# Editing a minibinder against an Acidihalobacter HMA domain-containing protein

Target sequence, possibly a single domain of the protein: MQSFELQIGSMHCNGCALRLEQMLKRVSGVSAVKVSYQDGQARLIIDPDATSPEKLVALVTDAGFTAKTTLEGRRHDEHRT

Starting minibinder, 82 residues: SMIRYLAYVVYYLRRKGLLSEEQFEAAVRFLRAAERREEGGSEEEYERLLDEFKLILLEVYRKADEETAEMIMEALMRLFSR

A model of the two together, with the target as the first chain:
Amino acid sequence: MQSFELQIGSMHCNGCALRLEQMLKRVSGVSAVKVSYQDGQARLIIDPDATSPEKLVALVTDAGFTAKTTLEGRRHDEHRT
Amino acid sequence: SMIRYLAYVVYYLRRKGLLSEEQFEAAVRFLRAAERREEGGSEEEYERLLDEFKLILLEVYRKADEETAEMIMEALMRLFSR
């Protein structure tokens, strides 16, 4: 499993964040998700064999929000991994 | 250190009544394997027990209250991100 974060825009209240969180919880391959209205982000643990960050960005966008990965710390120091 | 942080999380969950006795025992086995790994212990034992510990956290996460779920998610992000 892998973790990643999304920056989420166009959430206008905590109810939006909760609905988005519930939607994401039902996606096959999402093992855990927390959506924070206050921070404008989602944190996810996923099964990369069943879903992907790109697929989840598309789902969030289709639901009417903006979403992009938070660089994922991938500016990496190489490592490793 | 990461082991001390995870031990805090395990005991917090136990005080909240969120761990069965089996889950608590498995979590302690993981923490001890993590200590042994830092001293040159088995990487295979550590990885197997780490996998079990991750699943315990995910199971508890699904039923925890909001504040506890936040603590569990922080631990999960650290454990799964590598």

The site lies on the target's β-strands, covering Gln2 to Glu5, Ser31 to Lys34 and Arg43 to Ile45, plus Met1 in a loop. It mixes nonpolar side chains with polar and charged ones, and the binder meets it with helices 3 and 4. The binding labels here come from scoring predicted structures, so neither structures nor outcomes are measured.

Each variant is compared with the parent sequence, the best design so far. Residues belong to the binder unless identified as the target's.

## 1. Leu58Phe + Glu74Ala

Q: What does Leu58Phe + Glu74Ala do to the starting design?

A: Computed binding goes down sharply. In the parent sequence, Leu58 on helix 3 rests against target Met1, while Glu74 on helix 4 grazes target Arg43. The variant cannot be placed reliably, so crowding by the larger ring is only a guess.

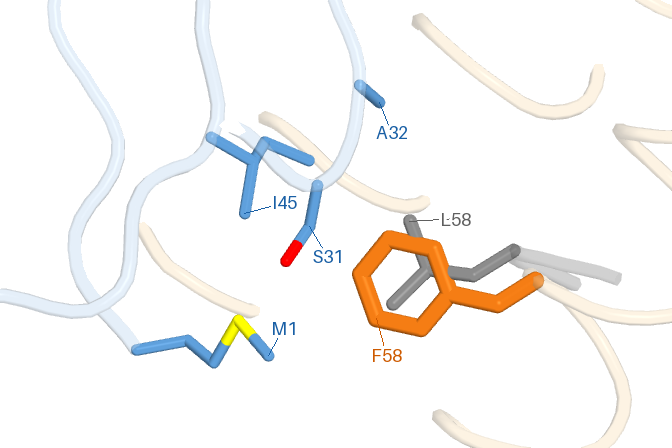
Leu58Phe near target Met1, Ser31, Ala32 and Ile45, with the old side chain gray, the new one orange and target residues blue. Each close-up shows one of several predicted models, with close polar atoms joined by dashes; the description keeps to bonds found in a majority of the models.

## 2. Tyr61Phe + Phe80Asn

Q: How does Tyr61Phe + Phe80Asn fare?

A: It scores above the start and becomes the parent sequence. On helix 3, Phe61 still lies against target Ala32 and Lys34 but lacks tyrosine's hydrogen bond to the target's Val33 backbone. On helix 4, the smaller Asn80 keeps target Ser3 and releases target Met1 and Ile45, while Lys54 picks up that methionine. These changes, mostly losses, do not explain the gain.

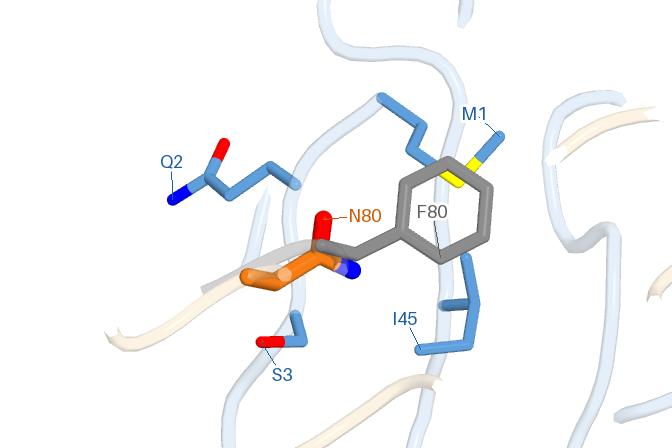
Phe80Asn beside target Met1, Gln2, Ser3 and Ile45.

## 3. Glu70Arg + Leu76Met

Q: What follows from Glu70Arg + Leu76Met, both on helix 4?

A: Predicted affinity is far lower, and no dependable complex emerges. Glu70 normally forms a salt bridge with target Arg43, and Leu76 touches target Ile45. An arginine facing another arginine would probably be repelled, though the methionine may also contribute.

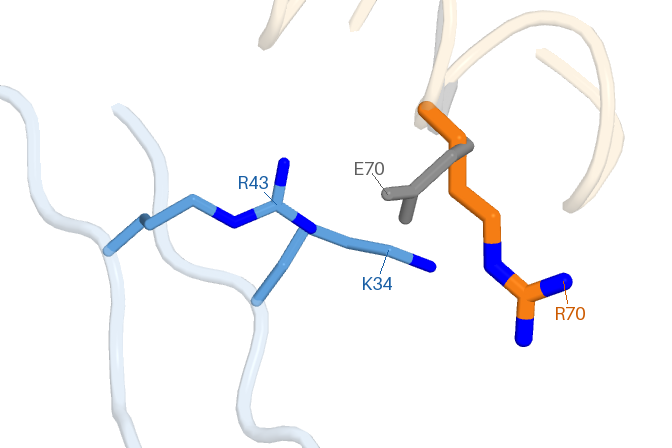
Glu70Arg overlaid on the earlier pose, with target Lys34 and Arg43.

## 4. Lys54Leu + Leu58Ser + Met73Tyr

Q: Where does Lys54Leu + Leu58Ser + Met73Tyr land?

A: It scores far below the parent sequence, with its placement uncertain. Before the edits, Lys54 and Leu58 on helix 3 share target Met1, and Met73 on helix 4 spans target Ala32, Val33, Lys34, Arg43 and Ile45. A rigid tyrosine may fit there less well than flexible methionine, and serine offers less nonpolar surface than leucine.

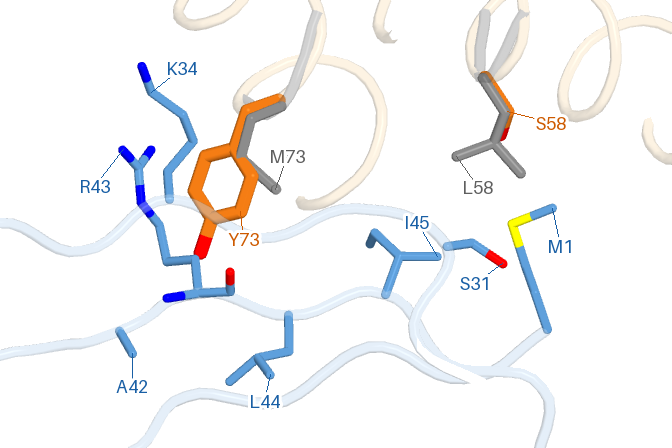
Met73Tyr and Leu58Ser overlaid on the earlier pose, near target Met1, Ser31, Lys34, Arg43 and Ile45.

## 5. Leu55Gly + Glu66Ser

Q: What happens with Leu55Gly + Glu66Ser?

A: Computed binding is essentially unchanged, and the parent sequence stays. Glycine removes only a glancing contact between helix 3 and target Met1. On helix 4, Ser66 replaces the salt bridge to target Lys34 with a hydrogen bond, and Asn80 gains target Met1. A neutral polar partner may therefore be enough for the lysine.

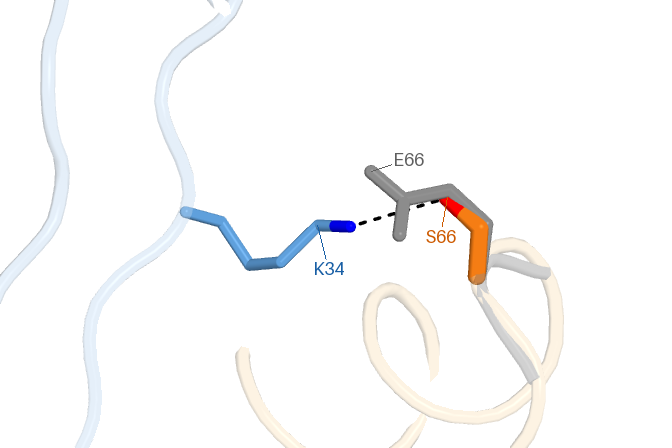
Glu66Ser with target Lys34, the old binder overlaid on the new pose.

## 6. Lys54Val + Met77Ile

Q: How does Lys54Val + Met77Ile compare?

A: Predicted affinity is lower. Val54 preserves the contact with target Met1. On helix 4, however, Met77 reaches target Ser3, Glu5 and Arg43, whereas Ile77 meets only the arginine. The shorter, branched side chain seems unable to span the neighbouring strands.

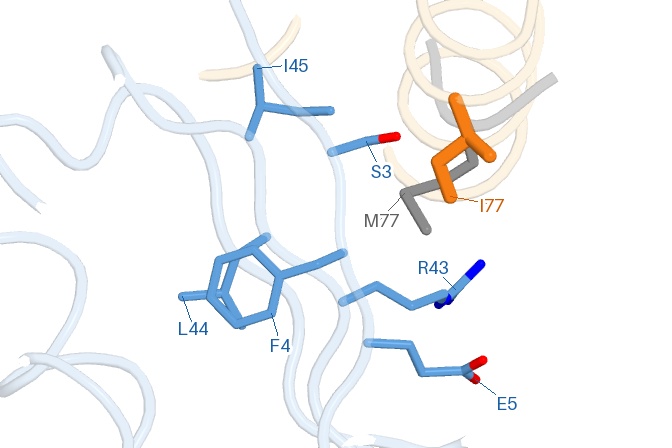
Met77Ile among target Ser3, Phe4, Glu5 and Arg43.

## 7. Phe61Tyr + Glu66Arg + Leu76Met

Q: What comes of Phe61Tyr + Glu66Arg + Leu76Met?

A: Computed binding goes down steeply, leaving no trustworthy arrangement to inspect. Arg66 puts a positive charge where glutamate pairs with target Lys34, so repulsion is plausible. The ring against target Ala32 and Lys34 and the leucine against target Ile45 change too, so the cause is not isolated.

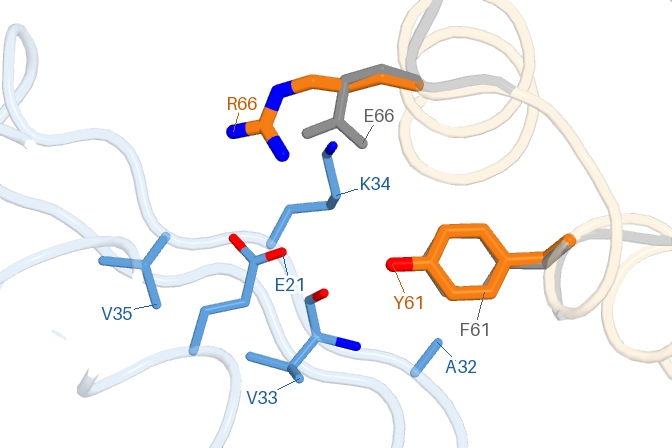
Phe61Tyr and Glu66Arg overlaid on the earlier pose, near target Ala32, Val33 and Lys34.

## 8. Lys54Asn + Asn80Phe

Q: What is the effect of Lys54Asn + Asn80Phe?

A: Predicted affinity is higher, and both edits carry forward. Phe80 lies against target Met1 and Gln2 and hydrogen-bonds to target Ser3, backbone to backbone. The backbone of Ser81, in the following loop, bonds to that serine too. These bonds may outweigh the loosening elsewhere: Asn54 only brushes target Met1, Leu58 leaves it, and Met73 loses target Ile45.

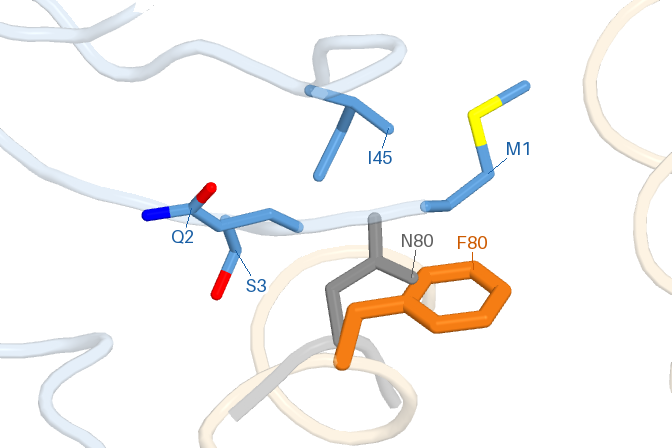
Asn80Phe with target Met1, Gln2, Ser3 and Ile45, the old binder overlaid on the new pose.

## 9. Met73His + Met77Arg + Ser81Ala

Q: How does the design respond to Met73His + Met77Arg + Ser81Ala?

A: It scores far below the parent sequence, and the binder shifts. His73 abandons target Ala32 to Lys34 for target Ser3, Phe4 and the Leu44 backbone. Arg77 merely skims target Ser3, where methionine covers target Ser3 to Glu5 and Arg43, and positions 80 and 81 each lose a hydrogen bond to that serine. Making both methionines polar probably disrupts the central packing.

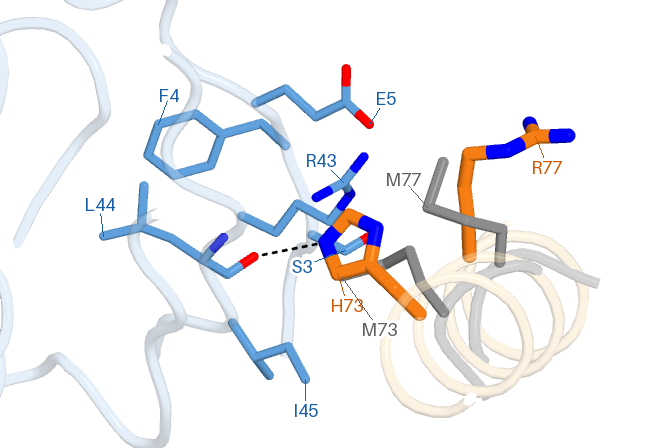
Met73His and Met77Arg near target Ser3, Phe4, Arg43 and Leu44, the old binder overlaid on the new pose.

## 10. Ala75Val + Phe80Asn + Ser81Glu

Q: Where does Ala75Val + Phe80Asn + Ser81Glu stand?

A: Computed binding goes up, making this the parent sequence. Asn80 and Glu81 retain their predecessors' contacts, including the backbone bonds to target Ser3, which evidently need no aromatic ring. Val75 on helix 4 has no lasting target contact. Elsewhere, Asn54 and Leu58 settle against target Met1, and Met73 regains target Ile45. Closer seating may explain the gain, but no single edit can claim it.

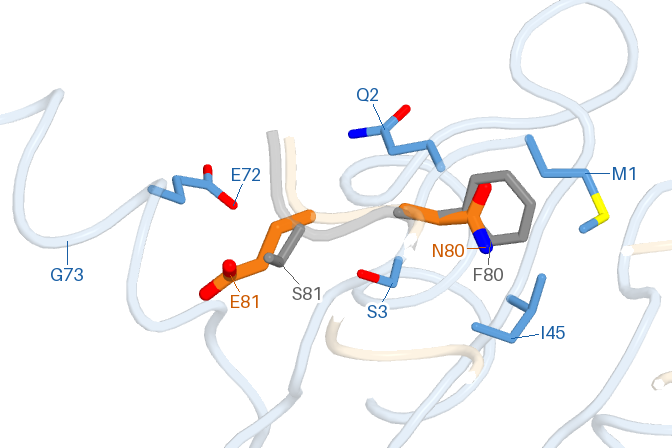
Phe80Asn and Ser81Glu beside target Met1, Gln2 and Ser3.

## 11. Asn54Asp + Leu58Met

Q: What does Asn54Asp + Leu58Met do on helix 3?

A: Predicted affinity is much lower. Asp54 nearly loses target Met1, while Met58 keeps leucine's contacts with target Met1 and Ser31, and Met77 adds target Ile45. A negative charge may sit poorly beside the target's methionine, but these modest changes hardly explain so large a drop.

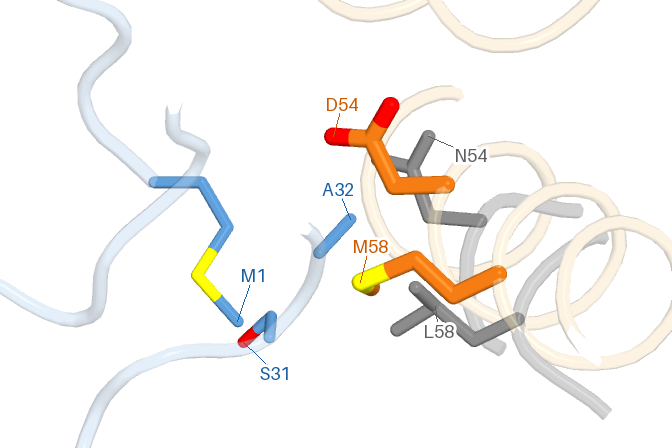
Leu58Met and Asn54Asp near target Met1, Ser31 and Ala32.

## 12. Leu58Gln + Met77Ile

Q: How does Leu58Gln + Met77Ile turn out?

A: Computed binding goes far down. Gln58 keeps its neighbours and adds a hydrogen bond to target Ser31. Yet Ile77 loses target Phe4 and Glu5, and the backbone bonds from positions 77, 80 and 81 to target Ser3 disappear. Together with variant 6, this suggests that methionine's reach matters at 77.

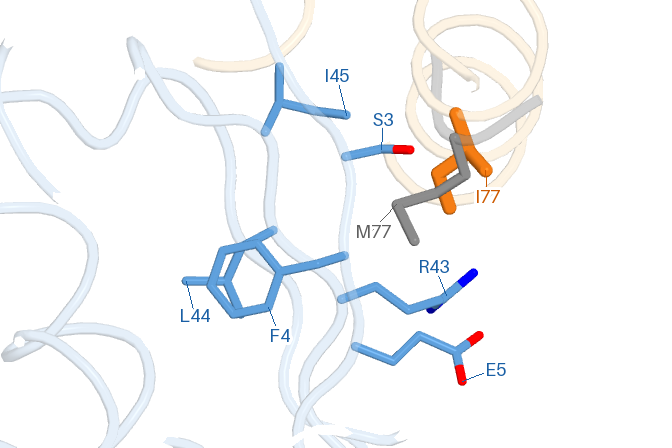
Met77Ile facing target Ser3, Phe4, Glu5 and Arg43.

## 13. Ala26Ser + Asn80Tyr

Q: What should we expect from Ala26Ser + Asn80Tyr?

A: The variant scores below the parent sequence. Position 26 on helix 2 makes no consistent target contact either way. Tyr80 lies against target Met1 and Ile45 but gives up target Gln2 and the bonds to target Ser3. Met77 also loses its hydrogen bond, and Asn54 and Leu58 leave target Met1. Bulk alone is an unlikely cause, since Phe80 supports the backbone bonds in variant 8.

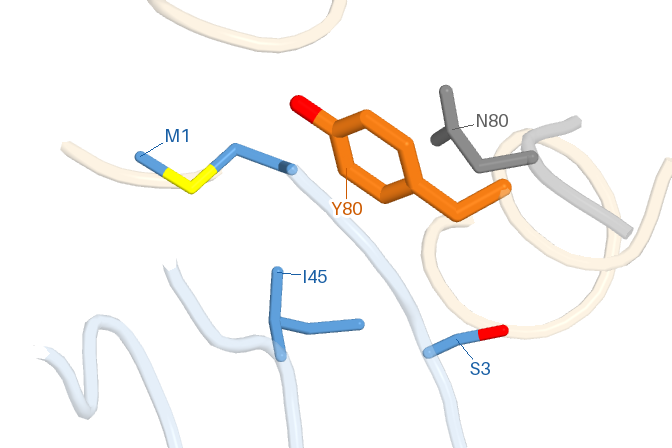
Asn80Tyr with target Met1, Ser3 and Ile45, the old binder overlaid on the new pose.

## 14. Asn54Ser + Phe61Tyr

Q: What is the result of Asn54Ser + Phe61Tyr?

A: Computed binding goes down. Ser54 still touches target Met1, and Tyr61 keeps the ring's packing while restoring the hydrogen bond to the target's Val33 backbone. The contacts leave the decline unexplained, though the bond may not repay the cost of stripping water from the hydroxyl.

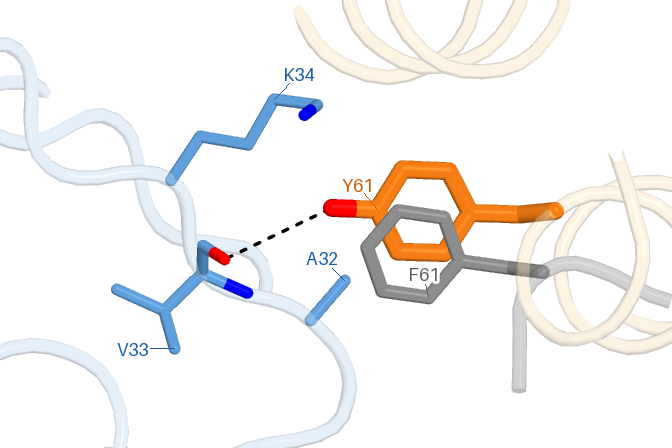
Phe61Tyr against target Ala32, Val33 and Lys34.

## 15. Ala69Gln + Glu70Pro + Glu81Gly

Q: How does Ala69Gln + Glu70Pro + Glu81Gly score?

A: It scores far below the parent sequence. Gln69 on helix 4 turns a faint contact with target Lys34 into packing and a hydrogen bond, and Gly81 keeps the backbone bond to target Ser3. Pro70, however, loses both target Lys34 and the salt bridge to target Arg43. Proline also tends to distort helices, making it the likeliest cause.

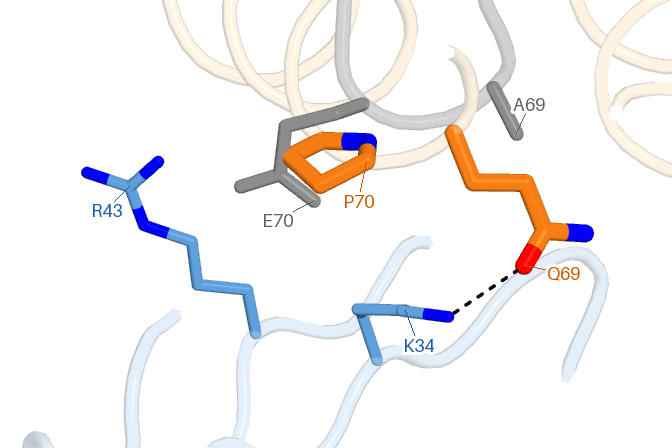
Glu70Pro and Ala69Gln beside target Lys34 and Arg43.

## 16. Phe61Asn + Asn80Asp

Q: What does Phe61Asn + Asn80Asp bring?

A: Predicted affinity is far lower, and the binder's position is unresolved. Asn61 removes the ring covering target Ala32 and Lys34, while Asp80 adds a charge at the position that meets target Met1 to Ser3. Lost nonpolar packing or a partly buried charge could be responsible.

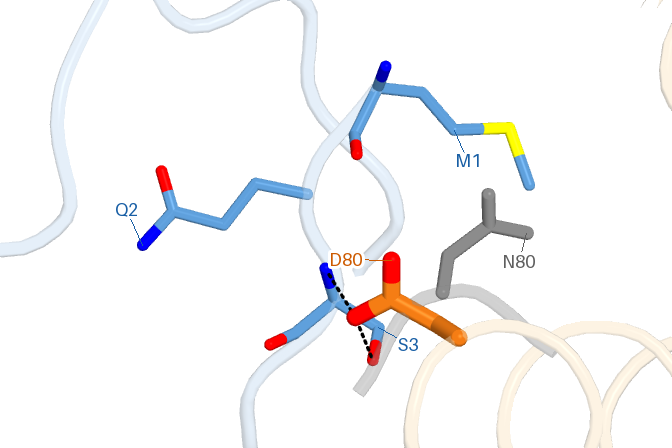
Asn80Asp near target Met1, Gln2 and Ser3.

## 17. Glu74Gln + Asn80His

Q: And how does Glu74Gln + Asn80His fare?

A: Computed binding goes down by a wide margin. Gln74 gains only a fleeting touch of target Arg43. His80 retains target Met1, Gln2 and a hydrogen bond to target Ser3, but the backbone-to-backbone pairing is gone, as is Glu81's bond. As in variant 13, the geometry around this serine appears sensitive.

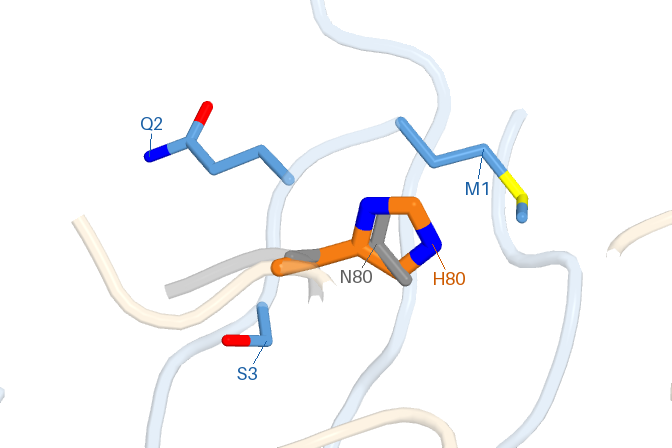
Asn80His alongside target Met1, Gln2 and Ser3.

## 18. Met73Glu + Leu76Ile + Arg82Gln

Q: What happens with Met73Glu + Leu76Ile + Arg82Gln?

A: Predicted affinity is much lower, and the binder moves. Glu73 forms a salt bridge with target Arg43, but leaves target Ala32 to Lys34 and approaches the like charge of target Glu5. Ile76 adds target Met1 to Ser3, Met77 loses target Ser3 and Phe4, and terminal Gln82 drops a marginal contact with target Gln2. The new ion pair seems a poor substitute for methionine's broad packing.

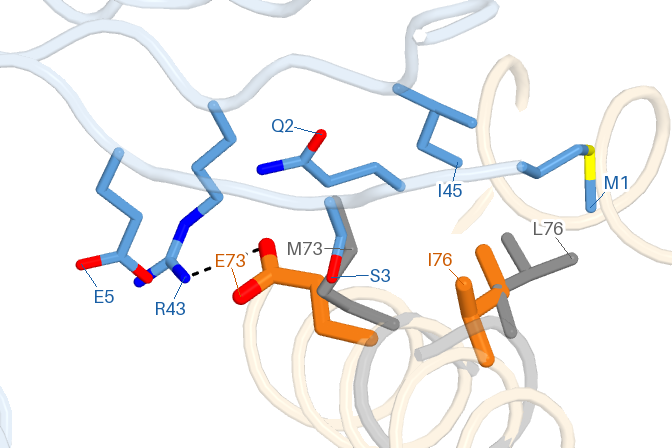
Met73Glu and Leu76Ile near target Ser3, Glu5, Arg43 and Ile45, the old binder overlaid on the new pose.

## What the target wants from a binder

The best design is variant 10, which scores far above the start. Its net edits are Lys54Asn + Tyr61Phe + Ala75Val + Phe80Asn + Ser81Glu.

Final sequence: SMIRYLAYVVYYLRRKGLLSEEQFEAAVRFLRAAERREEGGSEEEYERLLDEFNLILLEVFRKADEETAEMIMEVLMRLNER

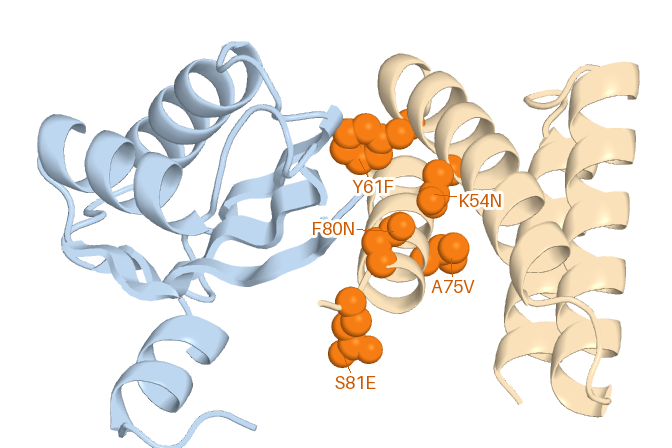
The final complex, with the target pale blue, the binder pale orange and side chains that differ from the start as orange spheres.

Every variant combines edits, so preferences at single positions are inferences. The predictions favor a nonpolar centre: flexible methionines at 73 and 77 spanning the strands, Leu76 on target Ile45, Leu58 by target Met1 and Ser31, and Phe61 over target Ala32 and Lys34.

Around it, they favor Glu70 opposite target Arg43, an acidic or neutral hydrogen-bond acceptor at 66 for target Lys34, and neutral Asn54 beside target Met1. They also favor backbone hydrogen bonds from positions 77, 80 and 81 to target Ser3, which either asparagine or phenylalanine at 80 can support.

The lower-scoring variants argue against arginine at 66 or 70, proline at 70, polar or charged replacements for the central methionines, isoleucine at 77, and tyrosine, histidine or aspartate at 80. In these predictions, an added hydrogen bond or salt bridge does not make up for disrupted central packing.